The target is a YCII-related domain-containing protein from Uliginosibacterium sp., and the sequence here may be just one domain of it.

Target sequence: MKYYVIESHFEKPFETFGDIVPQHRAWLQAWYDKGVLLCSGPKSDKTGGMLVGRADDISAMQALIDGDPYHRNGLARYRIQEFDAVKKAAVLEAG

The site is mostly helical. One stretch, from Asp19 to Lys34, includes Ala26, Trp27, Ala30 and Trp31. Another, from Asp57 to Asn73, includes Ala63, Leu64, Gly67 and Arg72. The binder is an 82-residue minibinder that meets the site with its first, second and fourth helices and the loop after helix 1.

Starting binder: SLRYGVIVLITQALVAARNDPELKAEIDRIYDEAMRVAPDDAERFRELKERLRRVFEEAVRRGLISGDELEEYFEDAARLAR

All structures and changes in binding described here come from computation, not measurement. Mutations are always in the binder, and each candidate is built on and compared with the current lead, initially the starting design.

## Candidate 1: Y73D

Tyr73, on binder helix 4, rests against the target's Lys34. Y73D gives a much worse predicted binder. The aspartate forms a salt bridge with target Arg72 instead, the binder shifts, and helix 1 loses contacts with target Pro22 and Gln23. In this design, the ring may help hold the binder in position.

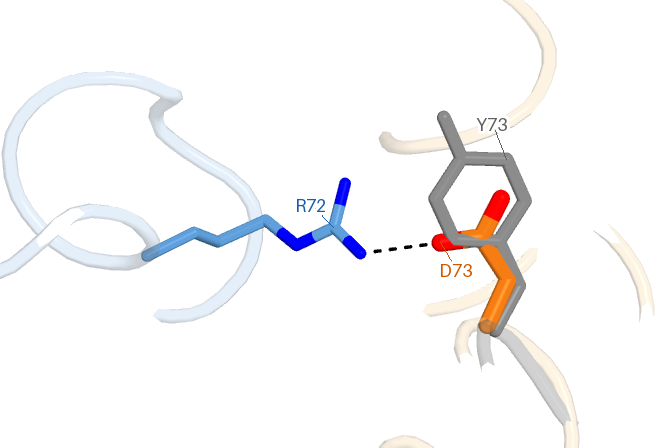
Y73D near target Arg72, with the old side chain overlaid in gray, the new one in orange and target residues in blue. The close-ups each come from a single predicted structure, whose polar contacts are dashed; the text counts only contacts that most of the models share.

## Candidate 2: L80N

Leu80, also on helix 4, lies against target Gln29 and Ala30. With L80N, predicted binding suffers badly. Asparagine finds no steady partner, and binder Thr11 loses its hydrogen bonds to target Trp27 and Trp31. A polar amide is probably a poor cover for an alanine's methyl group.

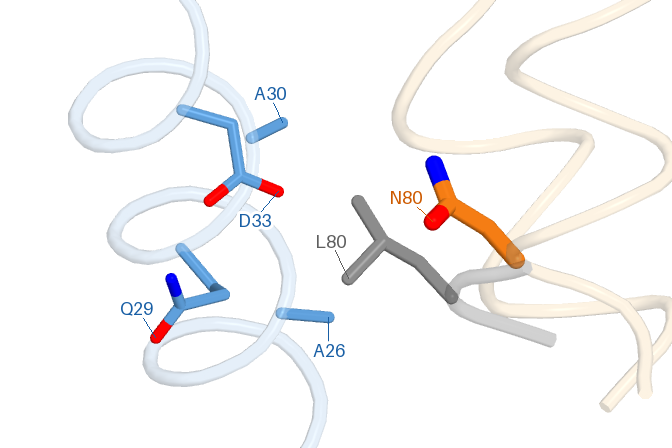
L80N with target Ala26, Gln29, Ala30 and Asp33.

## Candidate 3: R3Q

Arg3, early in helix 1, leans on target Gln23. R3Q makes predicted binding weaker. Glutamine keeps that contact, but others rearrange: binder Thr11 gains target Leu64 and Gly67, while contacts with target Trp31 and Lys34 are lost. Nothing at position 3 itself clearly explains the decline.

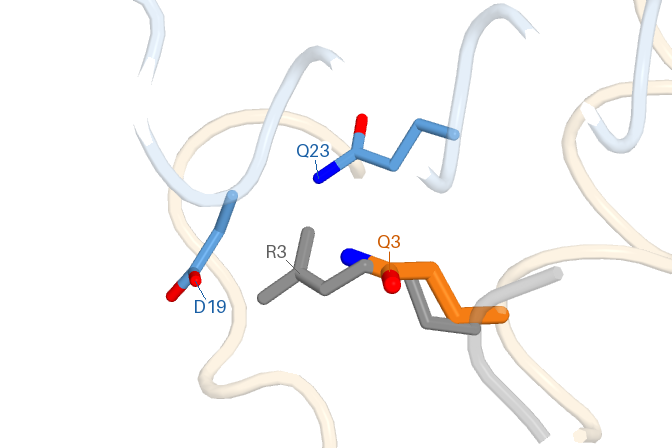
R3Q with target Asp19 and Gln23.

## Candidate 4: L14I

Leu14, on helix 1, only grazes target Ala63, Asp66, Gly67 and Arg72. The takeaway for L14I is that predicted binding deteriorates sharply, and the binder cannot be placed reliably. Such light contacts do not explain this, though isoleucine branches next to the backbone and may fit the helix less comfortably.

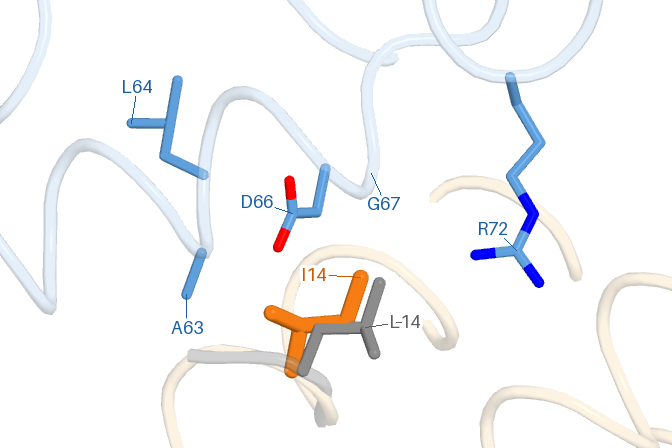
L14I overlaid near target Ala63, Leu64, Asp66, Gly67 and Arg72.

## Candidate 5: V8Y, Q12M, R18A, Y31F

On helix 1, Val8 touches target Ala26 and Ala30, and Gln12 touches target Trp31. The loop's Arg18 pairs with target Asp57, hydrogen-bonds to Ser59 and covers Ala60 and Ala63. Tyr31, on helix 2, meets target Arg72 and hydrogen-bonds to the Gly67 backbone.

I'd call this set a heavy loser for predicted binding. No dependable complex emerges, and the blame cannot be divided among four simultaneous mutations.

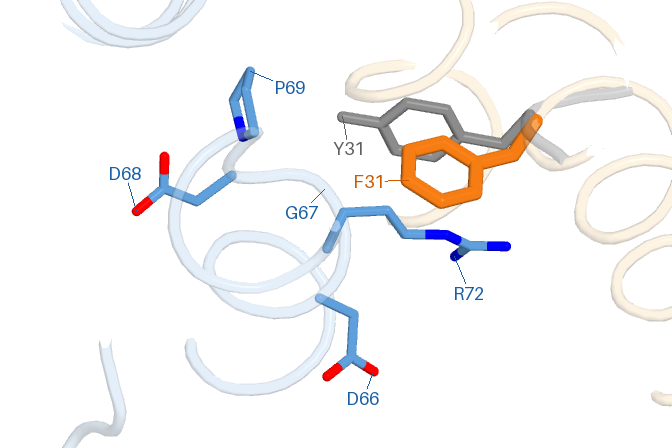
Y31F overlaid near target Asp66, Gly67, Asp68, Pro69 and Arg72.

## Candidate 6: I7F, V15L, R18M, D28S

On helix 1, Ile7 brushes target Gln23 and Pro69, while Val15 nestles against target Trp31, Ala63 and Leu64. Arg18 pairs with target Asp57, and helix 2's Asp28 with target Arg72. Together the mutations give a far worse predicted binder, with no trustworthy placement. Enlarging two nonpolar residues while removing two salt bridges leaves several possible causes.

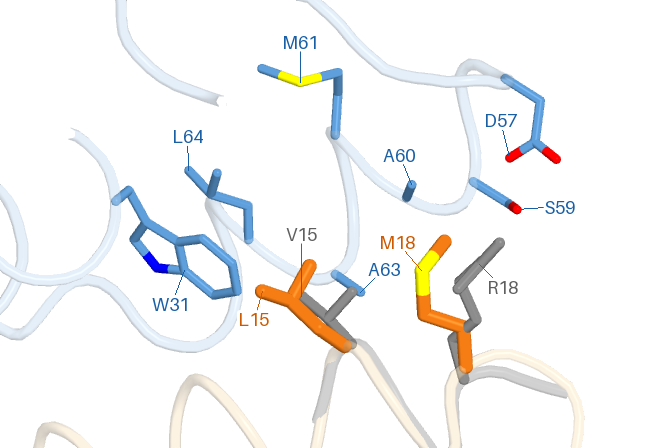
V15L and R18M overlaid near target Trp31, Asp57, Ala60, Ala63 and Leu64.

## Candidate 7: V15L

Now Val15, with its contacts to target Trp31, Ala63 and Leu64, changes alone. With V15L, predicted binding suffers greatly. Leucine reaches target Ala60 but leaves Leu64, binder Thr11 loses both tryptophan hydrogen bonds, and binder Gln12 loses Trp31. One extra carbon seems enough to unseat the helix from a snug spot.

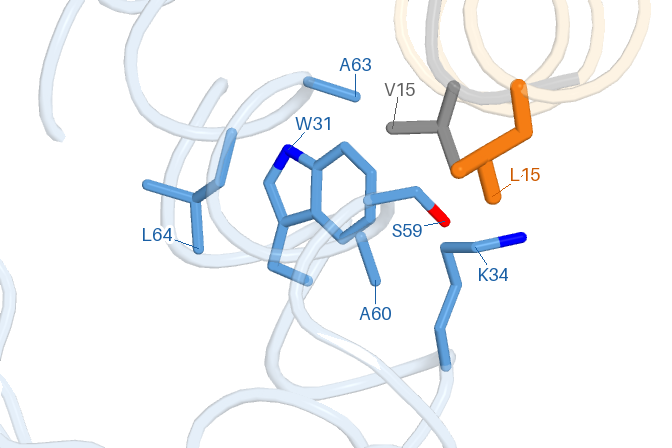
V15L with target Trp31, Ala60, Ala63 and Leu64.

## Candidate 8: Q12F

Gln12 touches only the target's Trp31. Q12F makes predicted binding stronger, and this candidate becomes the current lead. Phenylalanine spans target Ala30, Trp31 and Lys34, and binder Arg3 gains a salt bridge to target Asp19. The ring likely helps by burying more nonpolar surface, since even lysine offers a greasy stalk below its charge.

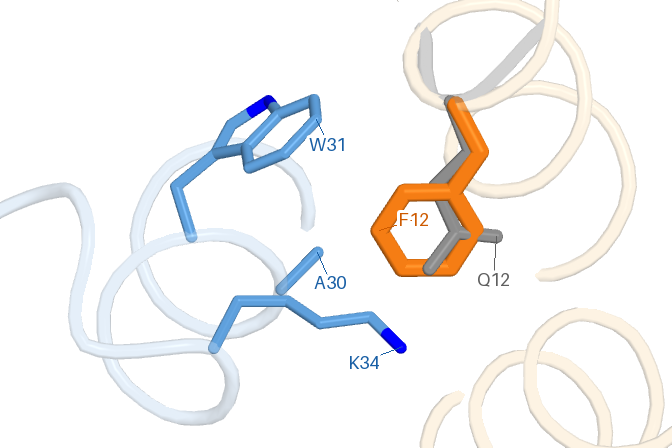
Q12F with target Ala30, Trp31 and Lys34.

## Candidate 9: I7T, Y31A, Y73R, L80I

Ile7 skims target Gln23 and Pro69, Tyr31 meets target Gly67 and Arg72, Tyr73 touches target Lys34, and Leu80 covers target Gln29 and Ala30. The takeaway is that predicted binding holds roughly steady, so the current lead stays.

Thr7 hydrogen-bonds to target Gln23, and Ile80 extends its cover to target Ala26. Against that, Ala31 loses Gly67, Arg73 puts a positive charge beside Lys34, and binder Arg18 loses its salt bridge. Gains and losses may cancel.

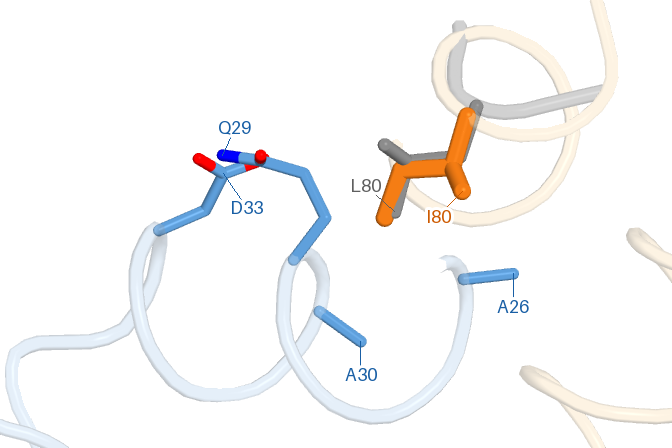
L80I with target Ala26, Gln29, Ala30 and Asp33.

## Candidate 10: R18I

Arg18 pairs with target Asp57 and stretches over Ser59, Ala60 and Ala63. I'd call R18I a major loser for predicted binding, with no reliable arrangement found. Candidate 9 lost the salt bridge without an overall penalty, so the trouble may be that short, branched isoleucine cannot cover this patch.

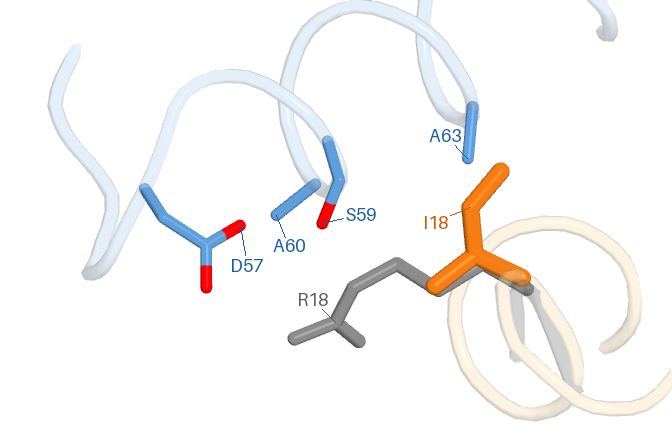
R18I overlaid near target Asp57, Ser59, Ala60 and Ala63.

## Candidate 11: Y4R, R18E, E69D, E72D

Tyr4, on helix 1, covers target Pro22, Gln23 and Ala26, and Arg18 pairs with target Asp57. On helix 4, Glu69 has no steady partner, while Glu72 pairs with target Lys34.

The result is a much worse predicted binder, sitting in a different orientation. Arg4 now pairs with target Asp66, Glu18 touches target Ala26, Asp72 just reaches target Arg72, and Asp69 remains free. Repulsion between Glu18 and Asp57 could disfavor the old arrangement, but no mutation is isolated.

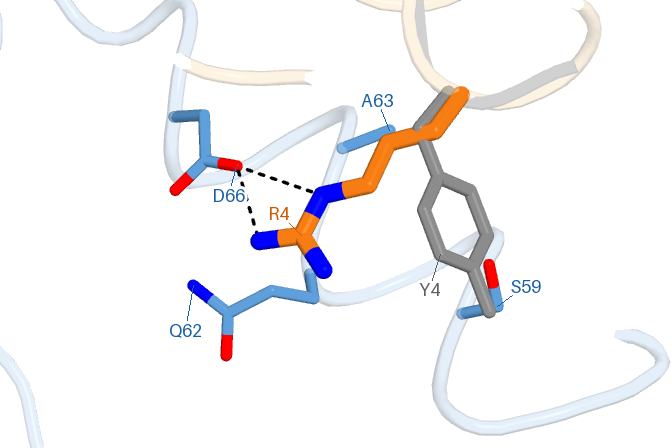
Y4R, with the old binder overlaid, near target Ser59, Gln62, Ala63 and Asp66.

## Candidate 12: N19D

The loop's Asn19 makes only glancing contact with target Ser59. With N19D, predicted binding suffers severely. The aspartate has no steady partner, and the salt bridges from binder Arg3 and Glu72 disappear. The local contacts do not explain it, though a new charge might disturb the loop.

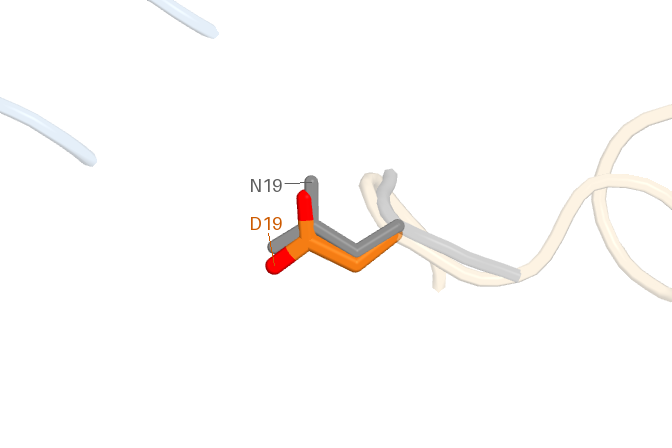
N19D with the old binder overlaid and no target residue near enough to draw.

## Candidate 13: Y73D

Tyr73 still rests against target Lys34, but the current lead now carries Phe12. Here Y73D makes predicted binding stronger, and it is carried forward. Asp73 forms a salt bridge with Lys34, taking over from binder Glu72.

Only Q12F separates this candidate from candidate 1. Phe12 plausibly supplies the nonpolar contact with Lys34, freeing position 73 to engage its charge. A mutation's value can depend on its neighbors.

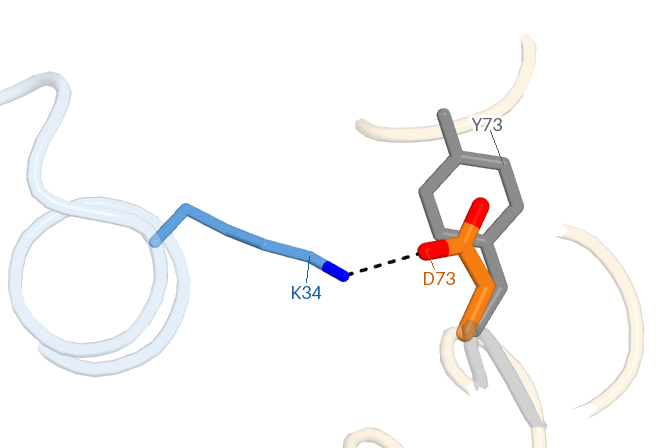
Y73D with target Lys34.

## Candidate 14: T11S, R18Y, D32F, D76Y

Thr11 hydrogen-bonds to target Trp27 and Trp31. Arg18, Asp32 and Asp76 form salt bridges with target Asp57, Arg72 and Lys34, respectively. I'd call this set a winner for predicted binding, and all four mutations enter the current lead.

Ser11 keeps both hydrogen bonds. Tyr18 hydrogen-bonds to target Asp57 and covers Ser59, Ala60 and Ala63, while Tyr76 lies on target Ala30 and hydrogen-bonds to Asp33. Phe32 makes no steady contact. Binder Lys24 also gains a salt bridge to target Asp66, although Lys24 and Asp28 each now sit near a like charge. Broad aromatic cover may outweigh the lost ion pairs, but the credit belongs to the group.

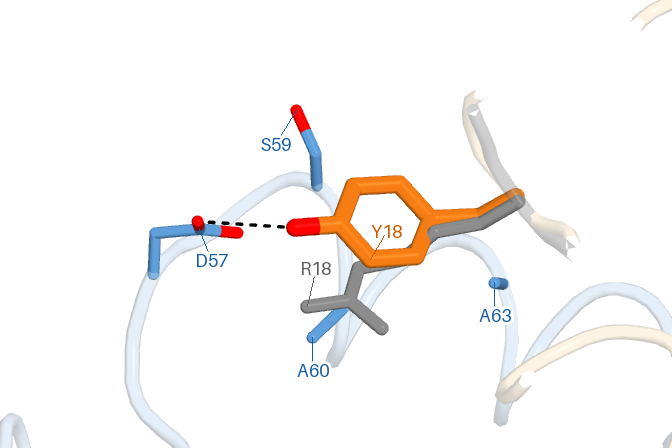
R18Y with target Asp57, Ser59, Ala60 and Ala63.

## Candidate 15: Y31I

Tyr31 lies against target Gly67 and Arg72 and hydrogen-bonds to the glycine's backbone. The takeaway for Y31I is that predicted binding deteriorates steeply. The binder docks differently, with Ile31 against target Lys34. Alanine was tolerated here alongside other mutations, so isoleucine's branched shape may matter as well as the lost bond.

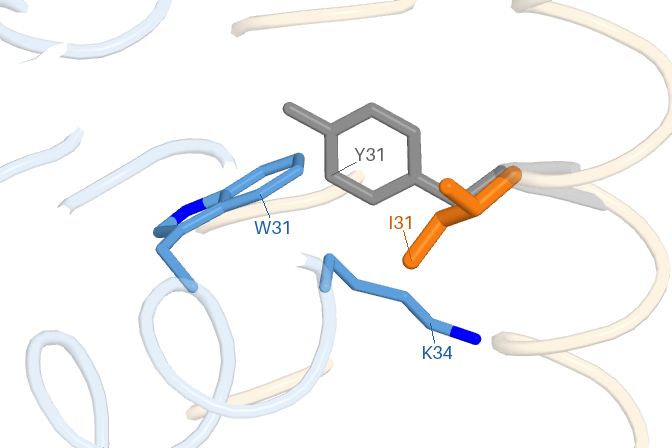
Y31I, with the old binder overlaid, near target Trp31 and Lys34.

## Candidate 16: V8F

In the current lead, Val8 touches target Ala30. V8F gives a far worse predicted binder. The ring reaches target Ala26 and Trp27 too, but binder Arg3 loses Gln23, Tyr4 loses Ala26 and Lys24 loses its salt bridge. Extra bulk probably crowds out neighboring contacts, which would also fit the result with tyrosine in candidate 5.

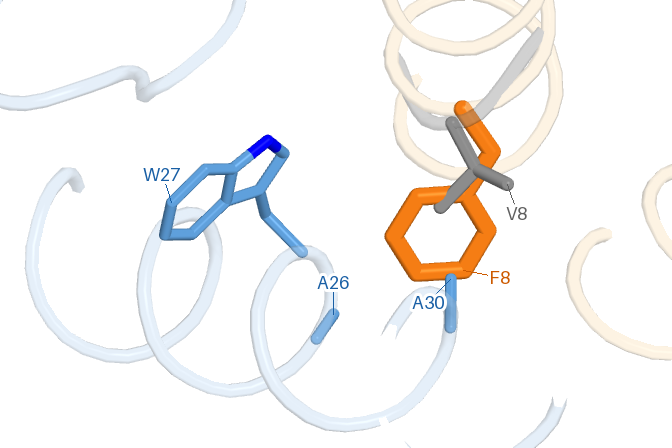
V8F with target Ala26, Trp27 and Ala30.

## Candidate 17: R3Q, Y4F, L14K, D28Y

Arg3 pairs with target Asp19, Tyr4 covers target Pro22, Gln23 and Ala26, Leu14 touches target Asp66, and Asp28 pairs with target Arg72. With these mutations, predicted binding suffers heavily, and no credible placement emerges. R3Q and another substitution at position 14 each hurt earlier designs, making them suspects without clearing the others.

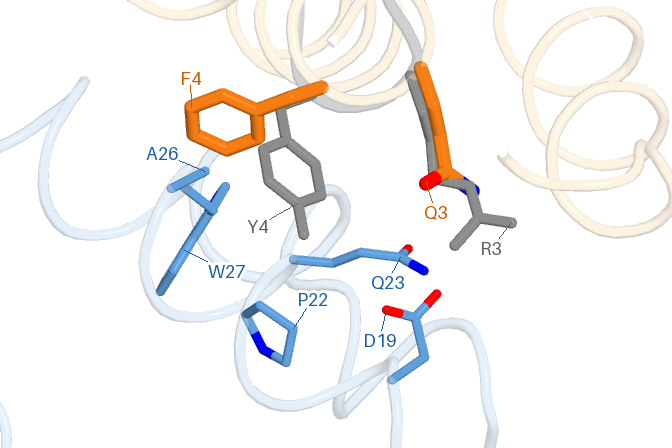
Y4F and R3Q overlaid near target Asp19, Pro22, Gln23, Ala26 and Trp27.

## Candidate 18: Y18F

Tyr18 hydrogen-bonds to target Asp57 and covers Ser59, Ala60 and Ala63. Y18F makes predicted binding little different, and the current lead keeps tyrosine. Phenylalanine loses the hydrogen bond but retains the other contacts, suggesting that covering the patch matters more than bonding to Asp57.

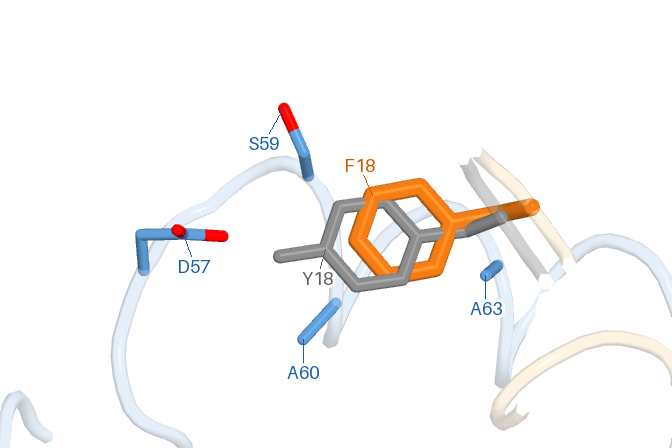
Y18F with target Asp57, Ser59, Ala60 and Ala63.

## Candidate 19: V15E

Val15 sits against target Trp31, Ala63 and Leu64. The takeaway for V15E is that predicted binding deteriorates drastically. The binder shifts, leaving glutamate in faint contact with target Gln23 and Pro69, and binder Arg3, Tyr18 and Lys24 all lose contacts. The nonpolar spot that seemed too tight for leucine probably cannot accept a longer, charged side chain either.

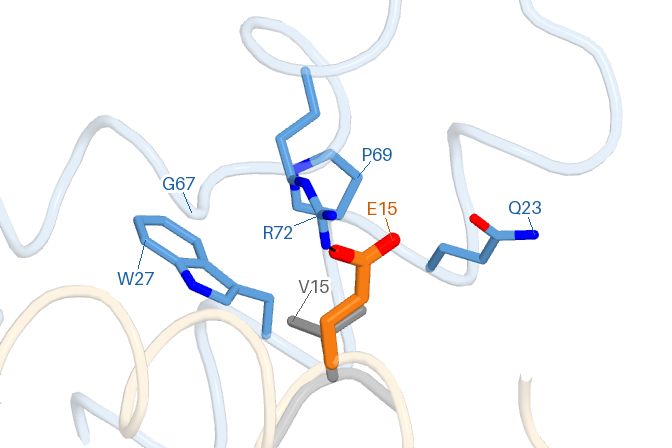
V15E, with the old binder overlaid, near target Gln23, Trp27, Gly67, Pro69 and Arg72.

## The best design

Candidate 14 is the best overall, carrying T11S, Q12F, R18Y, D32F, Y73D and D76Y. It is predicted to bind far better than the starting design, and its interface is modelled with confidence.

Final binder: SLRYGVIVLISFALVAAYNDPELKAEIDRIYFEAMRVAPDDAERFRELKERLRRVFEEAVRRGLISGDELEEDFEYAARLAR

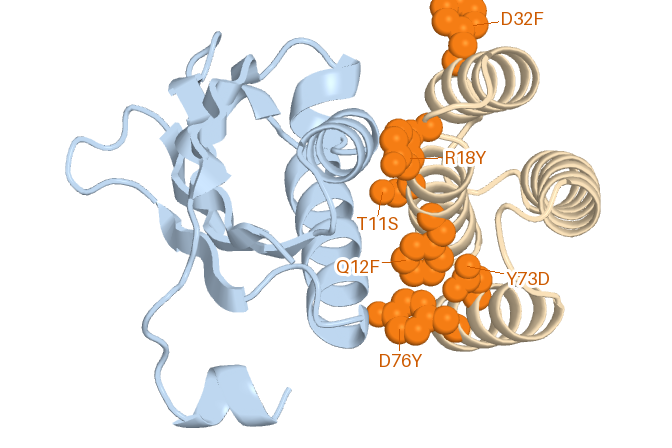
The whole final complex, with the target in pale blue, the binder in pale orange and side chains that differ from the start as orange spheres.

## What this target wants

The predictions favor a binder whose first helix fits closely around target Trp27 and Trp31. That means compact valines at positions 8 and 15, a small hydroxyl-bearing side chain at 11 to bond with the tryptophans, and an aromatic ring at 12 across Ala30, Trp31 and Lys34. Binder position 18 does well with a long or flat side chain over target Ser59, Ala60 and Ala63, and its hydrogen bond to Asp57 appears optional.

Around this core, the favored design keeps Tyr4, Leu14, Asn19, Tyr31 and a nonpolar residue at 80, and has Tyr76 over target Ala30 and Asp33. Its charges complement the rim: binder Arg3, Lys24, Asp28 and Asp73 meet target Asp19, Asp66, Arg72 and Lys34, respectively. Asp73 is favored only with Phe12 present.

The predictions argue against extra bulk at binder positions 8 and 15, negative charge at 15 or 19, isoleucine at 14, 18 or 31, glutamine at 3 and asparagine at 80. A new contact seems to help only when the rest of the interface stays seated.